Side-chain chemistry at the interface of a minibinder with the anti-sigma F factor antagonist

The anti-sigma F factor antagonist of Bacillota presents a binder with a mixed surface. Isoleucine, leucine and methionine side chains lie among small serines and glycines, close to several arginines and lysines and an aspartate. A partner must cover the nonpolar groups while leaving the charged ones either solvated or suitably paired. The binder considered here is a helical protein of 69 residues.

Target sequence: MEFSMDILKNYLIVKLKGELDHHTSEDVRKKIDQQYYNNNLMNIILDLRGLSFMDSSGIGLIIGRYRNCKERKGRVFIVSTNPYIDRILKMSGLLKIINIYSSIDEAIKD

Starting binder sequence: MLEELRRLLEDLKRFYEENDNDENALFWIDLMMDNAEEIAEEIEDPENYALFEKLRRQFFSPFYEYVAQ

Here is the predicted structure of the unmutated complex.
Amino acid sequence: MEFSMDILKNYLIVKLKGELDHHTSEDVRKKIDQQYYNNNLMNIILDLRGLSFMDSSGIGLIIGRYRNCKERKGRVFIVSTNPYIDRILKMSGLLKIINIYSSIDEAIKD
Amino acid sequence: MLEELRRLLEDLKRFYEENDNDENALFWIDLMMDNAEEIAEEIEDPENYALFEKLRRQFFSPFYEYVAQ
Repeated sequence: MEFSMDILKNYLIVKLKGELDHHTSEDVRKKIDQQYYNNNLMNIILDLRGLSFMDSSGIGLIIGRYRNCKERKGRVFIVSTNPYIDRILKMSGLLKIINIYSSIDEAIKD
Repeated sequence: MLEELRRLLEDLKRFYEENDNDENALFWIDLMMDNAEEIAEEIEDPENYALFEKLRRQFFSPFYEYVAQ
């Protein structure tokens, strides 16, 4: 698992590459939360275009970040162009509460 | 669709058990119960629909009273 983070205004932009599973999710979660709270941010953009695999641990990570952002009246945005990941997101129910976008720029304009 | 859903539900059960009834797991279960009705409406194959309904009942029945409160 490889990931990078950038800050733009009050957005934390997280780009994930590889597999988001129960082996990798804890480290990703901790680093996201550190940056999010230490910089007093509101919004998180999760760029999943580099993911090849995601399981329930990844879903839980997304849910936890959604609930964290909601407490501050912020939002989570998902960027994905991968039909496999999109199908997992739909079946998990996440698309009922989080919008999906084809690029980071589109997520920011919303 | 059904095979992916079965794996996701089994993963969710494992996630719930490993996180000692974590609030995120409970939130996800509630979200999945809401989502299940919409998924069923998108299933066009009657045999797949019947299998999905059987899977939904088997998975969610232990949680029905908890979430309904």

All structures are computed, and every outcome is inferred from them without any measurement. Each variant is compared with the template, the best design up to that point. In the starting design, the binder meets the target through its first and second helices.

(1) With F15M and L31Q applied, binding is predicted to weaken. In the template, binder Leu31 on helix 2 rests against target Gly93, Leu94, Lys96 and Ile97, while Phe15 on helix 1 only grazes target Ser56, Ser57 and Gly60. The variant cannot be placed reliably on the target, so its contacts are unknown. A polar amide in a largely nonpolar seat is a plausible cause, although the two changes cannot be separated. The template is kept.

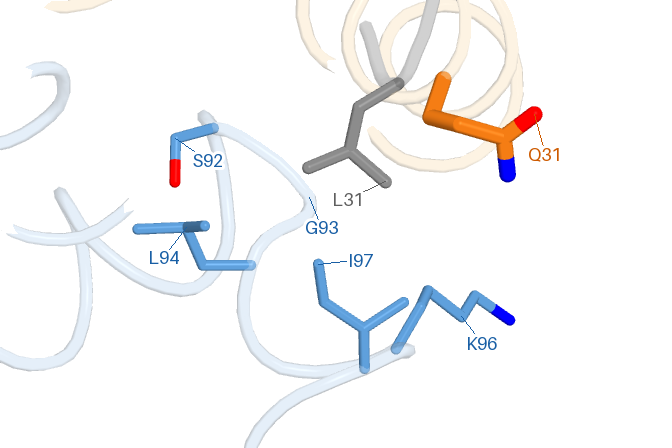
L31Q beside target Gly93, Leu94, Lys96 and Ile97, with the old side chain in gray, the new one in orange and target residues in blue. Only one of the repeated predictions is pictured each time, with dashes for its possible hydrogen bonds; the text counts only contacts that most of the models share.

(2) The L8I and D11T variant is modelled as a poorer binder, with no dependable binding geometry. Both positions lie on helix 1. Binder Leu8 contacts target Met91 and Ser92, and binder Asp11 touches target Ser56 and makes a backbone hydrogen bond with it, while lying near the like charge of target Asp55. Threonine removes that repulsion, but both new residues branch at the β-carbon, which may suit the helix less well.

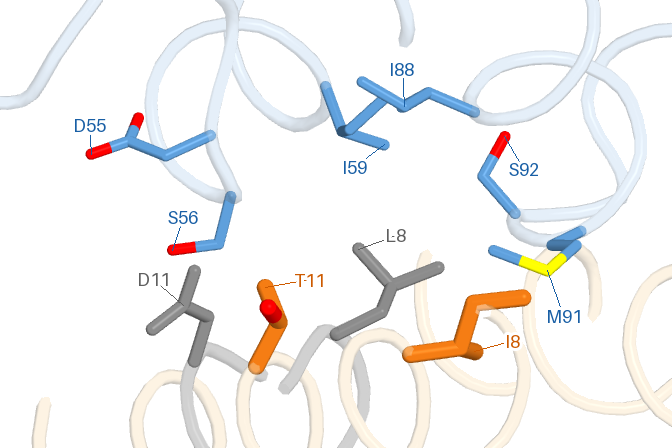
L8I and D11T near target Asp55, Ser56, Met91 and Ser92, with the variant laid onto the earlier pose.

(3) The L12V and N35A variant is expected to lose affinity, and its placement is uncertain. Binder Leu12 on helix 1 scarcely reaches target Ser56. Binder Asn35 on helix 2 hydrogen-bonds to the backbone of target Lys90 and Met91 and lies against Gly93 and Lys96. Alanine cannot make side-chain hydrogen bonds, which may account for the loss.

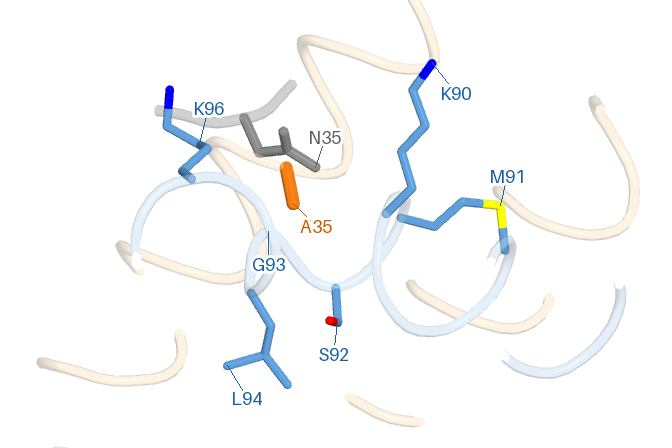
N35A near target Lys90, Met91, Gly93 and Lys96, with the variant laid onto the earlier pose.

(4) For the binder carrying E4Y and I39K, the computed association is disfavored relative to the template, and no clear arrangement emerges. Binder Glu4 on helix 1 forms a salt bridge with target Arg87 and also contacts Met91, which binder Ile39 on helix 2 just brushes. The changes remove a negative charge and add a positive one near a basic part of the target, probably an unfavorable exchange.

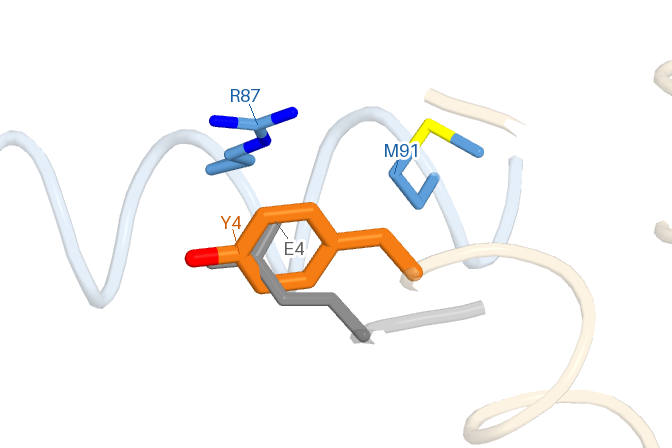
E4Y beside target Arg87 and Met91.

(5) With E23S and N35A, predicted affinity is diminished, again without a trustworthy model of the complex. Binder Glu23 on helix 2 pairs with target Arg67, and serine is too short and lacks the charge to replace it. Alanine also removes the amide of binder Asn35. N35A has now appeared in two weaker variants, which casts suspicion on it without isolating its effect.

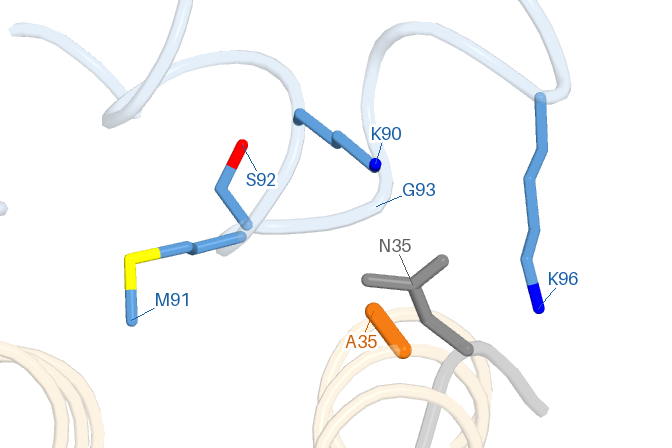
N35A among target Lys90, Met91, Ser92, Gly93 and Lys96.

(6) When N35Q and E38R are made, predicted binding goes down and the binder finds no well-defined position. Glutamine retains the amide of binder Asn35 but holds it one methylene farther out, perhaps out of register with the target backbone. On the same helix, arginine replaces the salt bridge between binder Glu38 and target Lys96 with a potential repulsion.

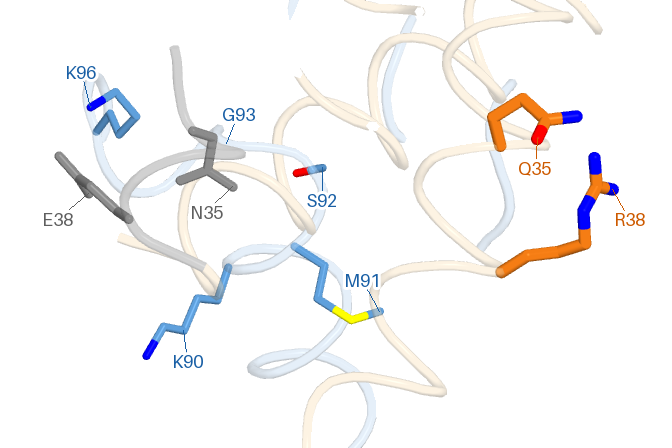
N35Q and E38R near target Lys90, Met91 and Lys96, with the variant laid onto the earlier pose.

(7) With F15Y and F27L applied, binding is expected to be reduced, and the modelled placement is unreliable. Binder Phe27 on helix 2 lies against target Ile63, Tyr66, Arg67 and Ile97. Leucine is also nonpolar, but it lacks the broad flat face that presumably spans these residues. The hydroxyl added at binder position 15, on the margin of the interface, may also contribute.

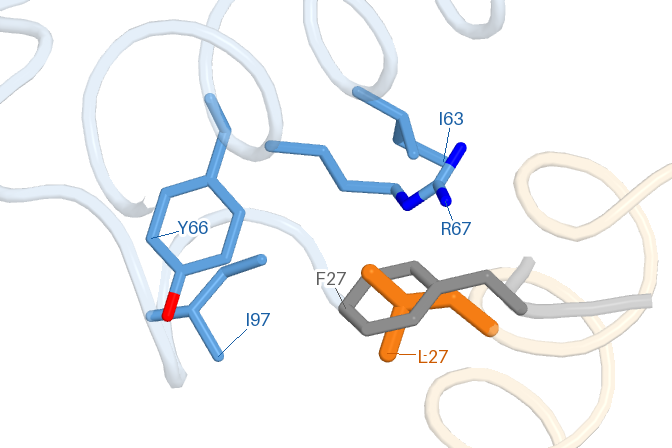
F27L beside target Ile63, Tyr66, Arg67 and Ile97.

(8) The N24M and E38K variant is predicted to bind less well, with its contacts unresolved. Binder Asn24 on helix 2 touches target Ile63 and hydrogen-bonds to Arg67. Methionine could preserve the nonpolar contact but is a poor hydrogen-bond partner. Lysine at binder position 38, like arginine before it, reverses the charge facing target Lys96.

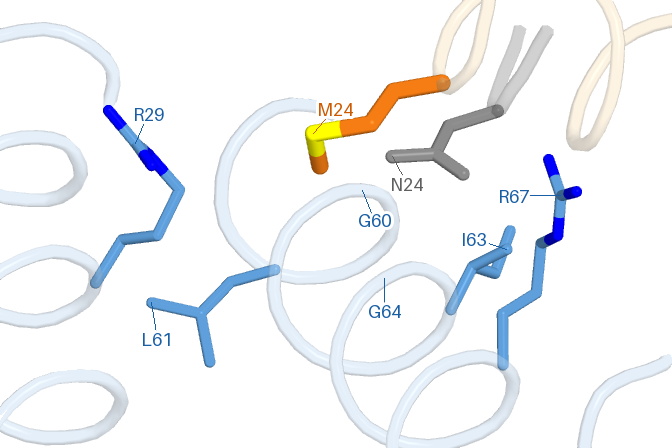
N24M near target Gly60, Ile63, Gly64 and Arg67.

(9) The D11H and E38Q variant is computed to lose affinity and has no settled orientation. Histidine removes the negative charge of binder Asp11 near target Asp55, but puts a bulkier ring beside target Ser56. Glutamine keeps the shape of binder Glu38 without its charge. All three replacements of Glu38 give up the salt bridge to target Lys96, consistent with a useful ion pair, although none is tested alone.

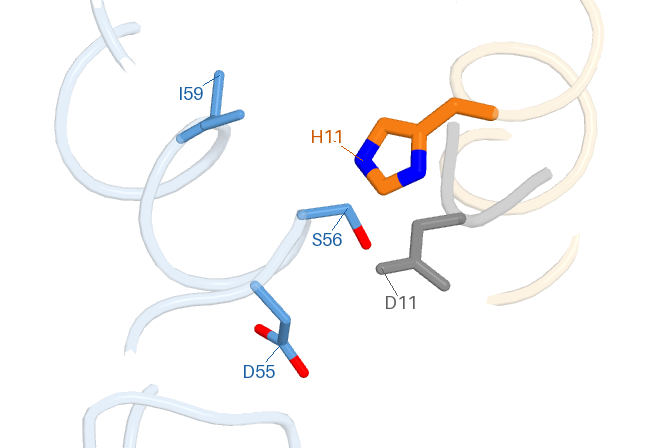
D11H beside target Asp55, Ser56 and Ile59.

(10) For the binder carrying F15S and E23Y, association is predicted to be less favorable, and the binding mode remains undetermined. Tyrosine cannot reproduce the ion pair between binder Glu23 and target Arg67. Serine removes the ring of binder Phe15, whose light contact with the target does little to explain why all three variants at this position fare worse. The accompanying changes may be responsible.

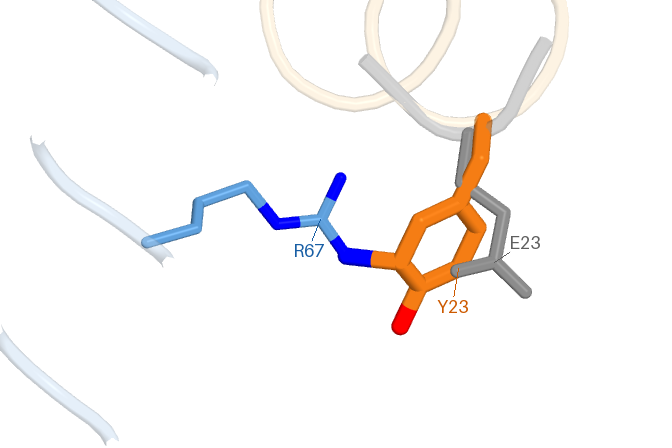
E23Y beside target Arg67.

(11) With W28L and L31W, modelled affinity is lower, and no convincing complex forms. Binder Trp28 on helix 2 covers target Ser56, Ile59, Ile63 and Ser92, and hydrogen-bonds to the backbone of Ser92. Leucine offers less surface and no side-chain donor. Tryptophan one turn along, in place of binder Leu31, may be too large for the space beside target Gly93 and Leu94.

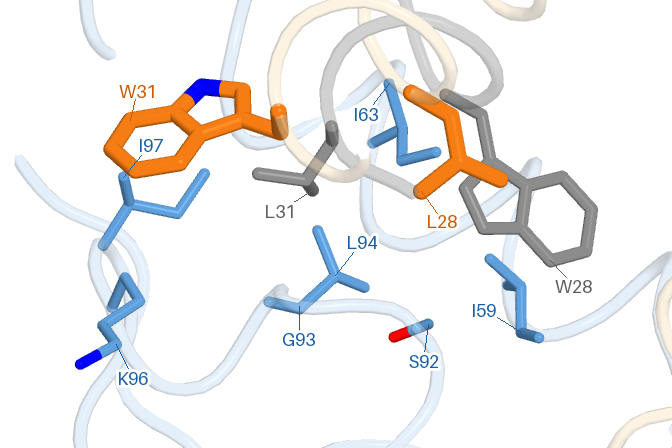
W28L and L31W near target Ile59, Ile63, Ser92, Leu94 and Ile97.

(12) When L31H and M32G are made, expected binding falls, and the binder's position is again in doubt. Histidine brings a polar ring to the site of binder Leu31, next to target Leu94 and Ile97. Glycine removes the side chain with which binder Met32 meets target Ser92, and its flexibility may also destabilize helix 2.

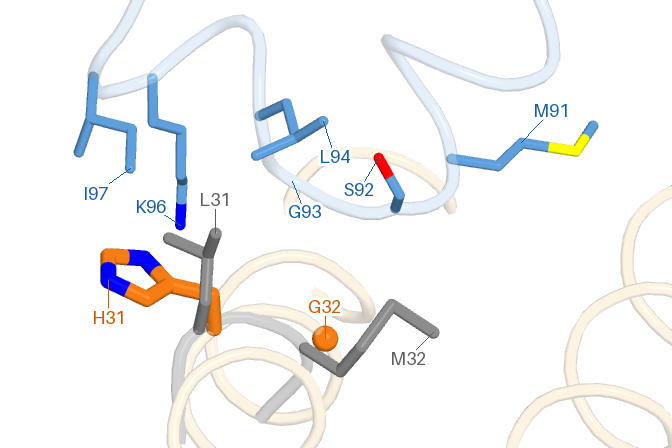
L31H and M32G near target Ser92, Gly93, Leu94 and Ile97.

(13) With E23W and W28Y applied, binding is predicted to decline, without a reliable structure to show how. As with serine and tyrosine, tryptophan at binder position 23 forfeits the salt bridge to target Arg67. Tyrosine keeps position 28 aromatic, but its smaller ring and differently placed donor may not serve both target Ile59 and the Ser92 backbone. The starting design remains the template.

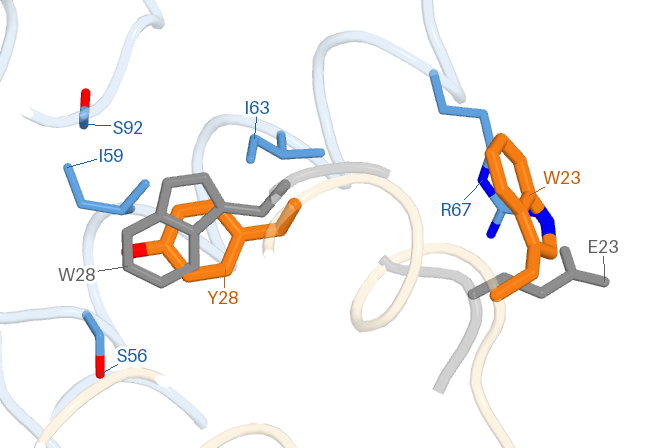
E23W and W28Y near target Ile59, Ile63, Arg67 and Ser92.

(14) The E42I and N48D variant is predicted to bind far better. Binder Glu42 on helix 2 had formed a salt bridge with target Lys90, whereas Ile42 makes packing contacts with Lys90 and Met91. Binder Asn48 on helix 3 had no consistent partner, whereas Asp48 pairs with target Arg87 and touches Met91. The binder also shifts on the target. On helix 3, Leu51 and Phe52 now meet target Met91, and Leu55 meets target Asp55. On helix 1, Glu4 loses its salt bridge to target Arg87, Leu8 leaves target Met91, and Asp11 no longer lies near target Asp55. The gain plausibly comes from enclosing Met91 in nonpolar groups while giving Arg87 a new partner, although neither change can be credited alone. Both are carried forward in the new template.

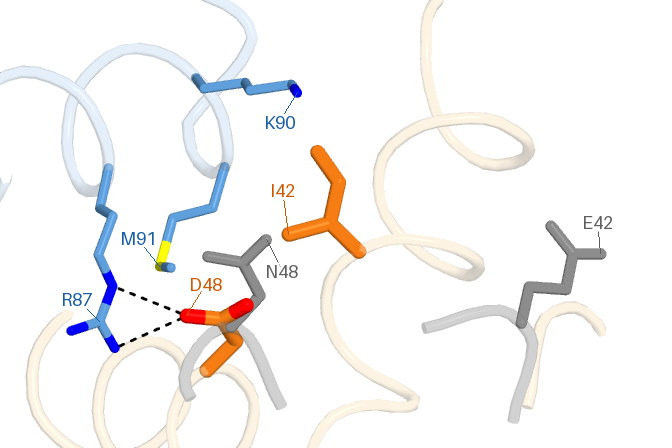
E42I and N48D beside target Arg87, Lys90 and Met91, with the old binder laid onto the new pose.

(15) The M32L and E47D variant is expected to lose much of the template's affinity, and it cannot be positioned with confidence. Binder Met32 now only skims target Ser92, as does binder Glu47 on helix 3 with target Arg87. Such marginal contacts do not explain so large a loss from two conservative changes. The variant is set aside.

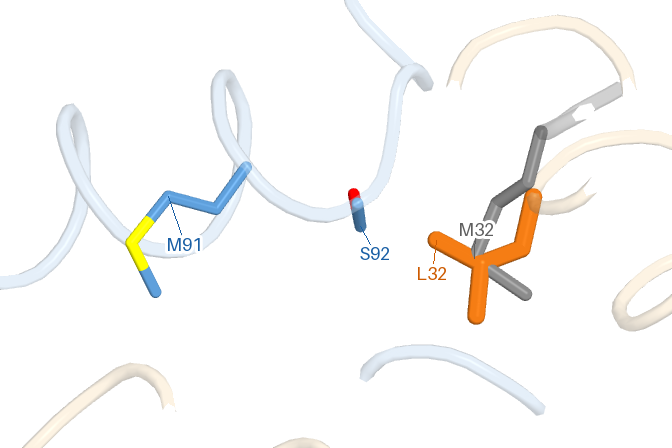
M32L beside target Met91 and Ser92.

(16) For the binder carrying E47D and R56L, the computed association is favored over the template. Binder Asp47 makes a backbone hydrogen bond with target Arg87, which Glu47 had hardly reached. Binder position 56 on helix 3 has no persistent target contact as either arginine or leucine. Nearby, binder Leu55 gains a backbone hydrogen bond with target Ser56, while binder Gln58 loses its packing against that serine. The new hydrogen bonds may explain the gain, but an indirect effect of R56L cannot be excluded. Because E47D is tolerated here, M32L becomes the likelier cause of the preceding loss. E47D and R56L both enter the template.

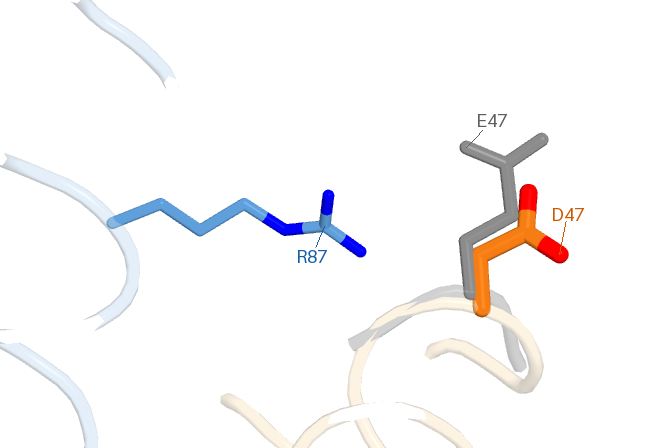
E47D beside target Arg87.

(17) With F27Q and L31V, predicted affinity is greatly diminished. Binder Gln27 still reaches target Ile63 and Arg67 but loses the phenylalanine's contacts with Tyr66 and Ile97. Binder Val31 retains target Gly93 and Ile97 but falls short of Leu94. Elsewhere, binder Asn24 leaves target Ile63, the salt bridge from binder Glu38 to target Lys96 breaks, and binder Leu55 loses its hydrogen bond to target Ser56. New packing of binder Glu23 on target Arg67, and of binder Asn35 on target Gly93, does not compensate. Together with the earlier variants, this suggests that the patch needs both nonpolar character and a close fit. The template stands.

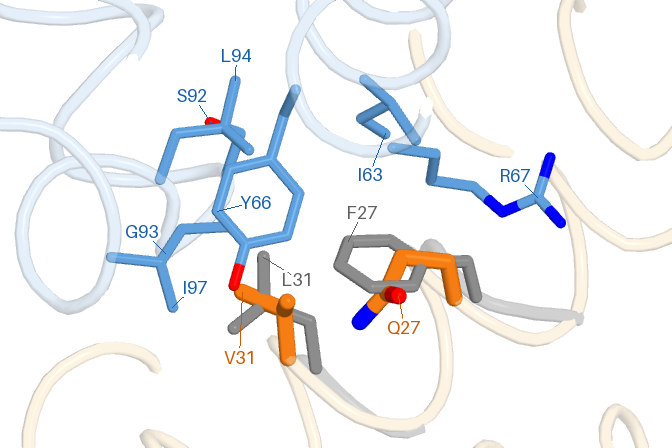
F27Q and L31V near target Ile63, Tyr66, Arg67, Leu94 and Ile97.

(18) When I39F and Q58T are made, modelled binding drops sharply. Binder Phe39 settles against target Met91, Ser92 and Gly93, which isoleucine had only approached. Binder Gln58 on helix 3, however, had hydrogen-bonded to target Asp55 and Ser56, including the Ser56 backbone, and the shorter threonine keeps only a faint contact with Ser56. The lost bonds are the more evident explanation, although the larger ring could also crowd the interface. Neither change is retained.

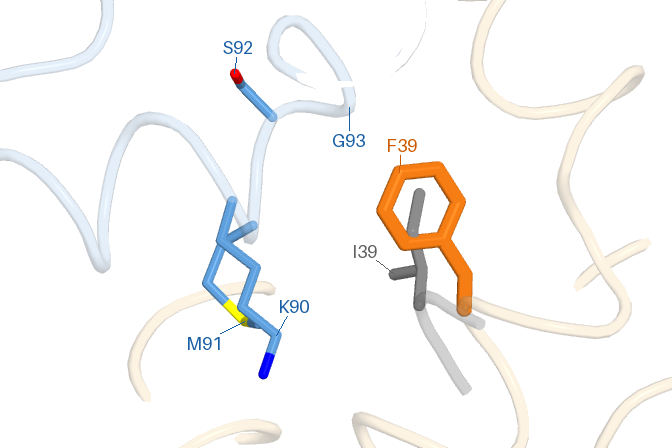
I39F beside target Lys90, Met91, Ser92 and Gly93.

(19) With L55V and F59Y applied on helix 3, binding is predicted to be reduced. Binder Leu55 contacts target Asp55, Ser56 and Ile88 and makes a backbone hydrogen bond with Ser56, whereas valine keeps only the packing on Ser56. Binder Tyr59 reproduces the phenylalanine's contacts with target Ser56 and Gly60, including the backbone hydrogen bond, and binder Leu51 gains a contact with target Tyr84. The shorter reach of valine is therefore the more likely cause, and the template is unchanged.

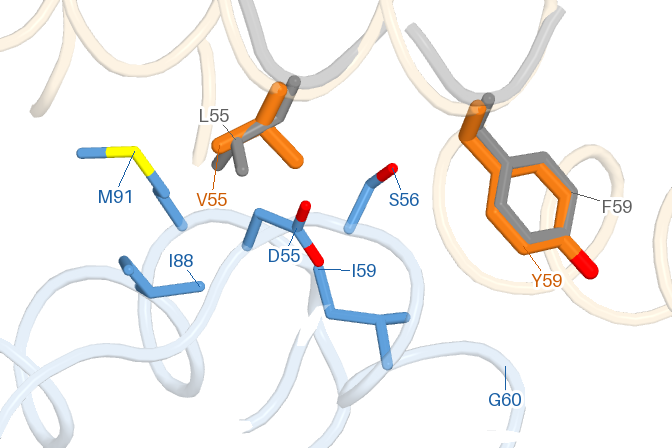
L55V and F59Y near target Asp55, Ser56, Gly60 and Ile88.

The best design overall is variant 16, which carries E42I, E47D, N48D and R56L. It is predicted to bind far better than the starting design, through a confidently modelled interface formed by helices 2 and 3.

Final binder sequence: MLEELRRLLEDLKRFYEENDNDENALFWIDLMMDNAEEIAEIIEDPDDYALFEKLLRQFFSPFYEYVAQ

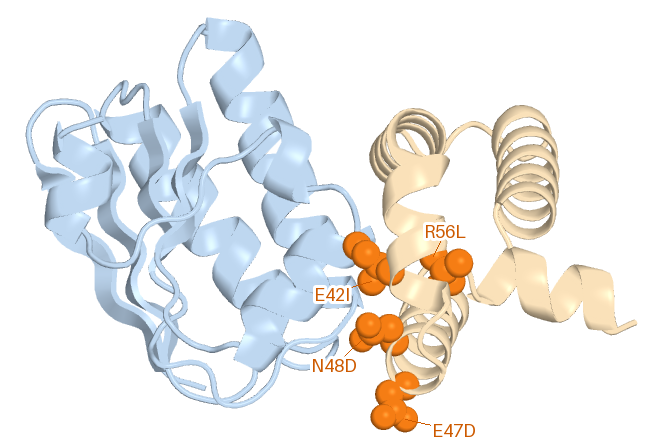
The final complex, with the target in pale blue, the binder in pale orange and the side chains that differ from the start as orange spheres.

Because every variant carries two changes, the preferences of individual positions remain inferences. The predictions favor a closely fitted nonpolar center on helix 2, with binder Phe27, Trp28 and Leu31 covering target Ile59, Ile63, Tyr66, Leu94 and Ile97, and Trp28 also bonding to the target Ser92 backbone. They favor a second nonpolar group around target Met91, supplied by binder Ile42, Leu51 and Phe52. Near target Asp55 and Ser56, the preferred design has the full reach of leucine at binder position 55, a long hydrogen-bonding amide at 58 and an aromatic ring at 59.

Around the rim, the predictions favor acidic binder residues facing basic target ones: Glu23 with Arg67, Glu38 with Lys96, and Asp48 with Arg87, assisted by Asp47. Binder Asn24, Met32 and Asn35 are best retained. Not every ion pair is needed, since the one with target Lys90 gives way to nonpolar packing in the preferred design. The changes to avoid are smaller or more polar residues at binder positions 27, 28 and 31, extra bulk at 31, shortening at 55 or 58, and loss or reversal of the negative charges facing target Arg67, Arg87 and Lys96.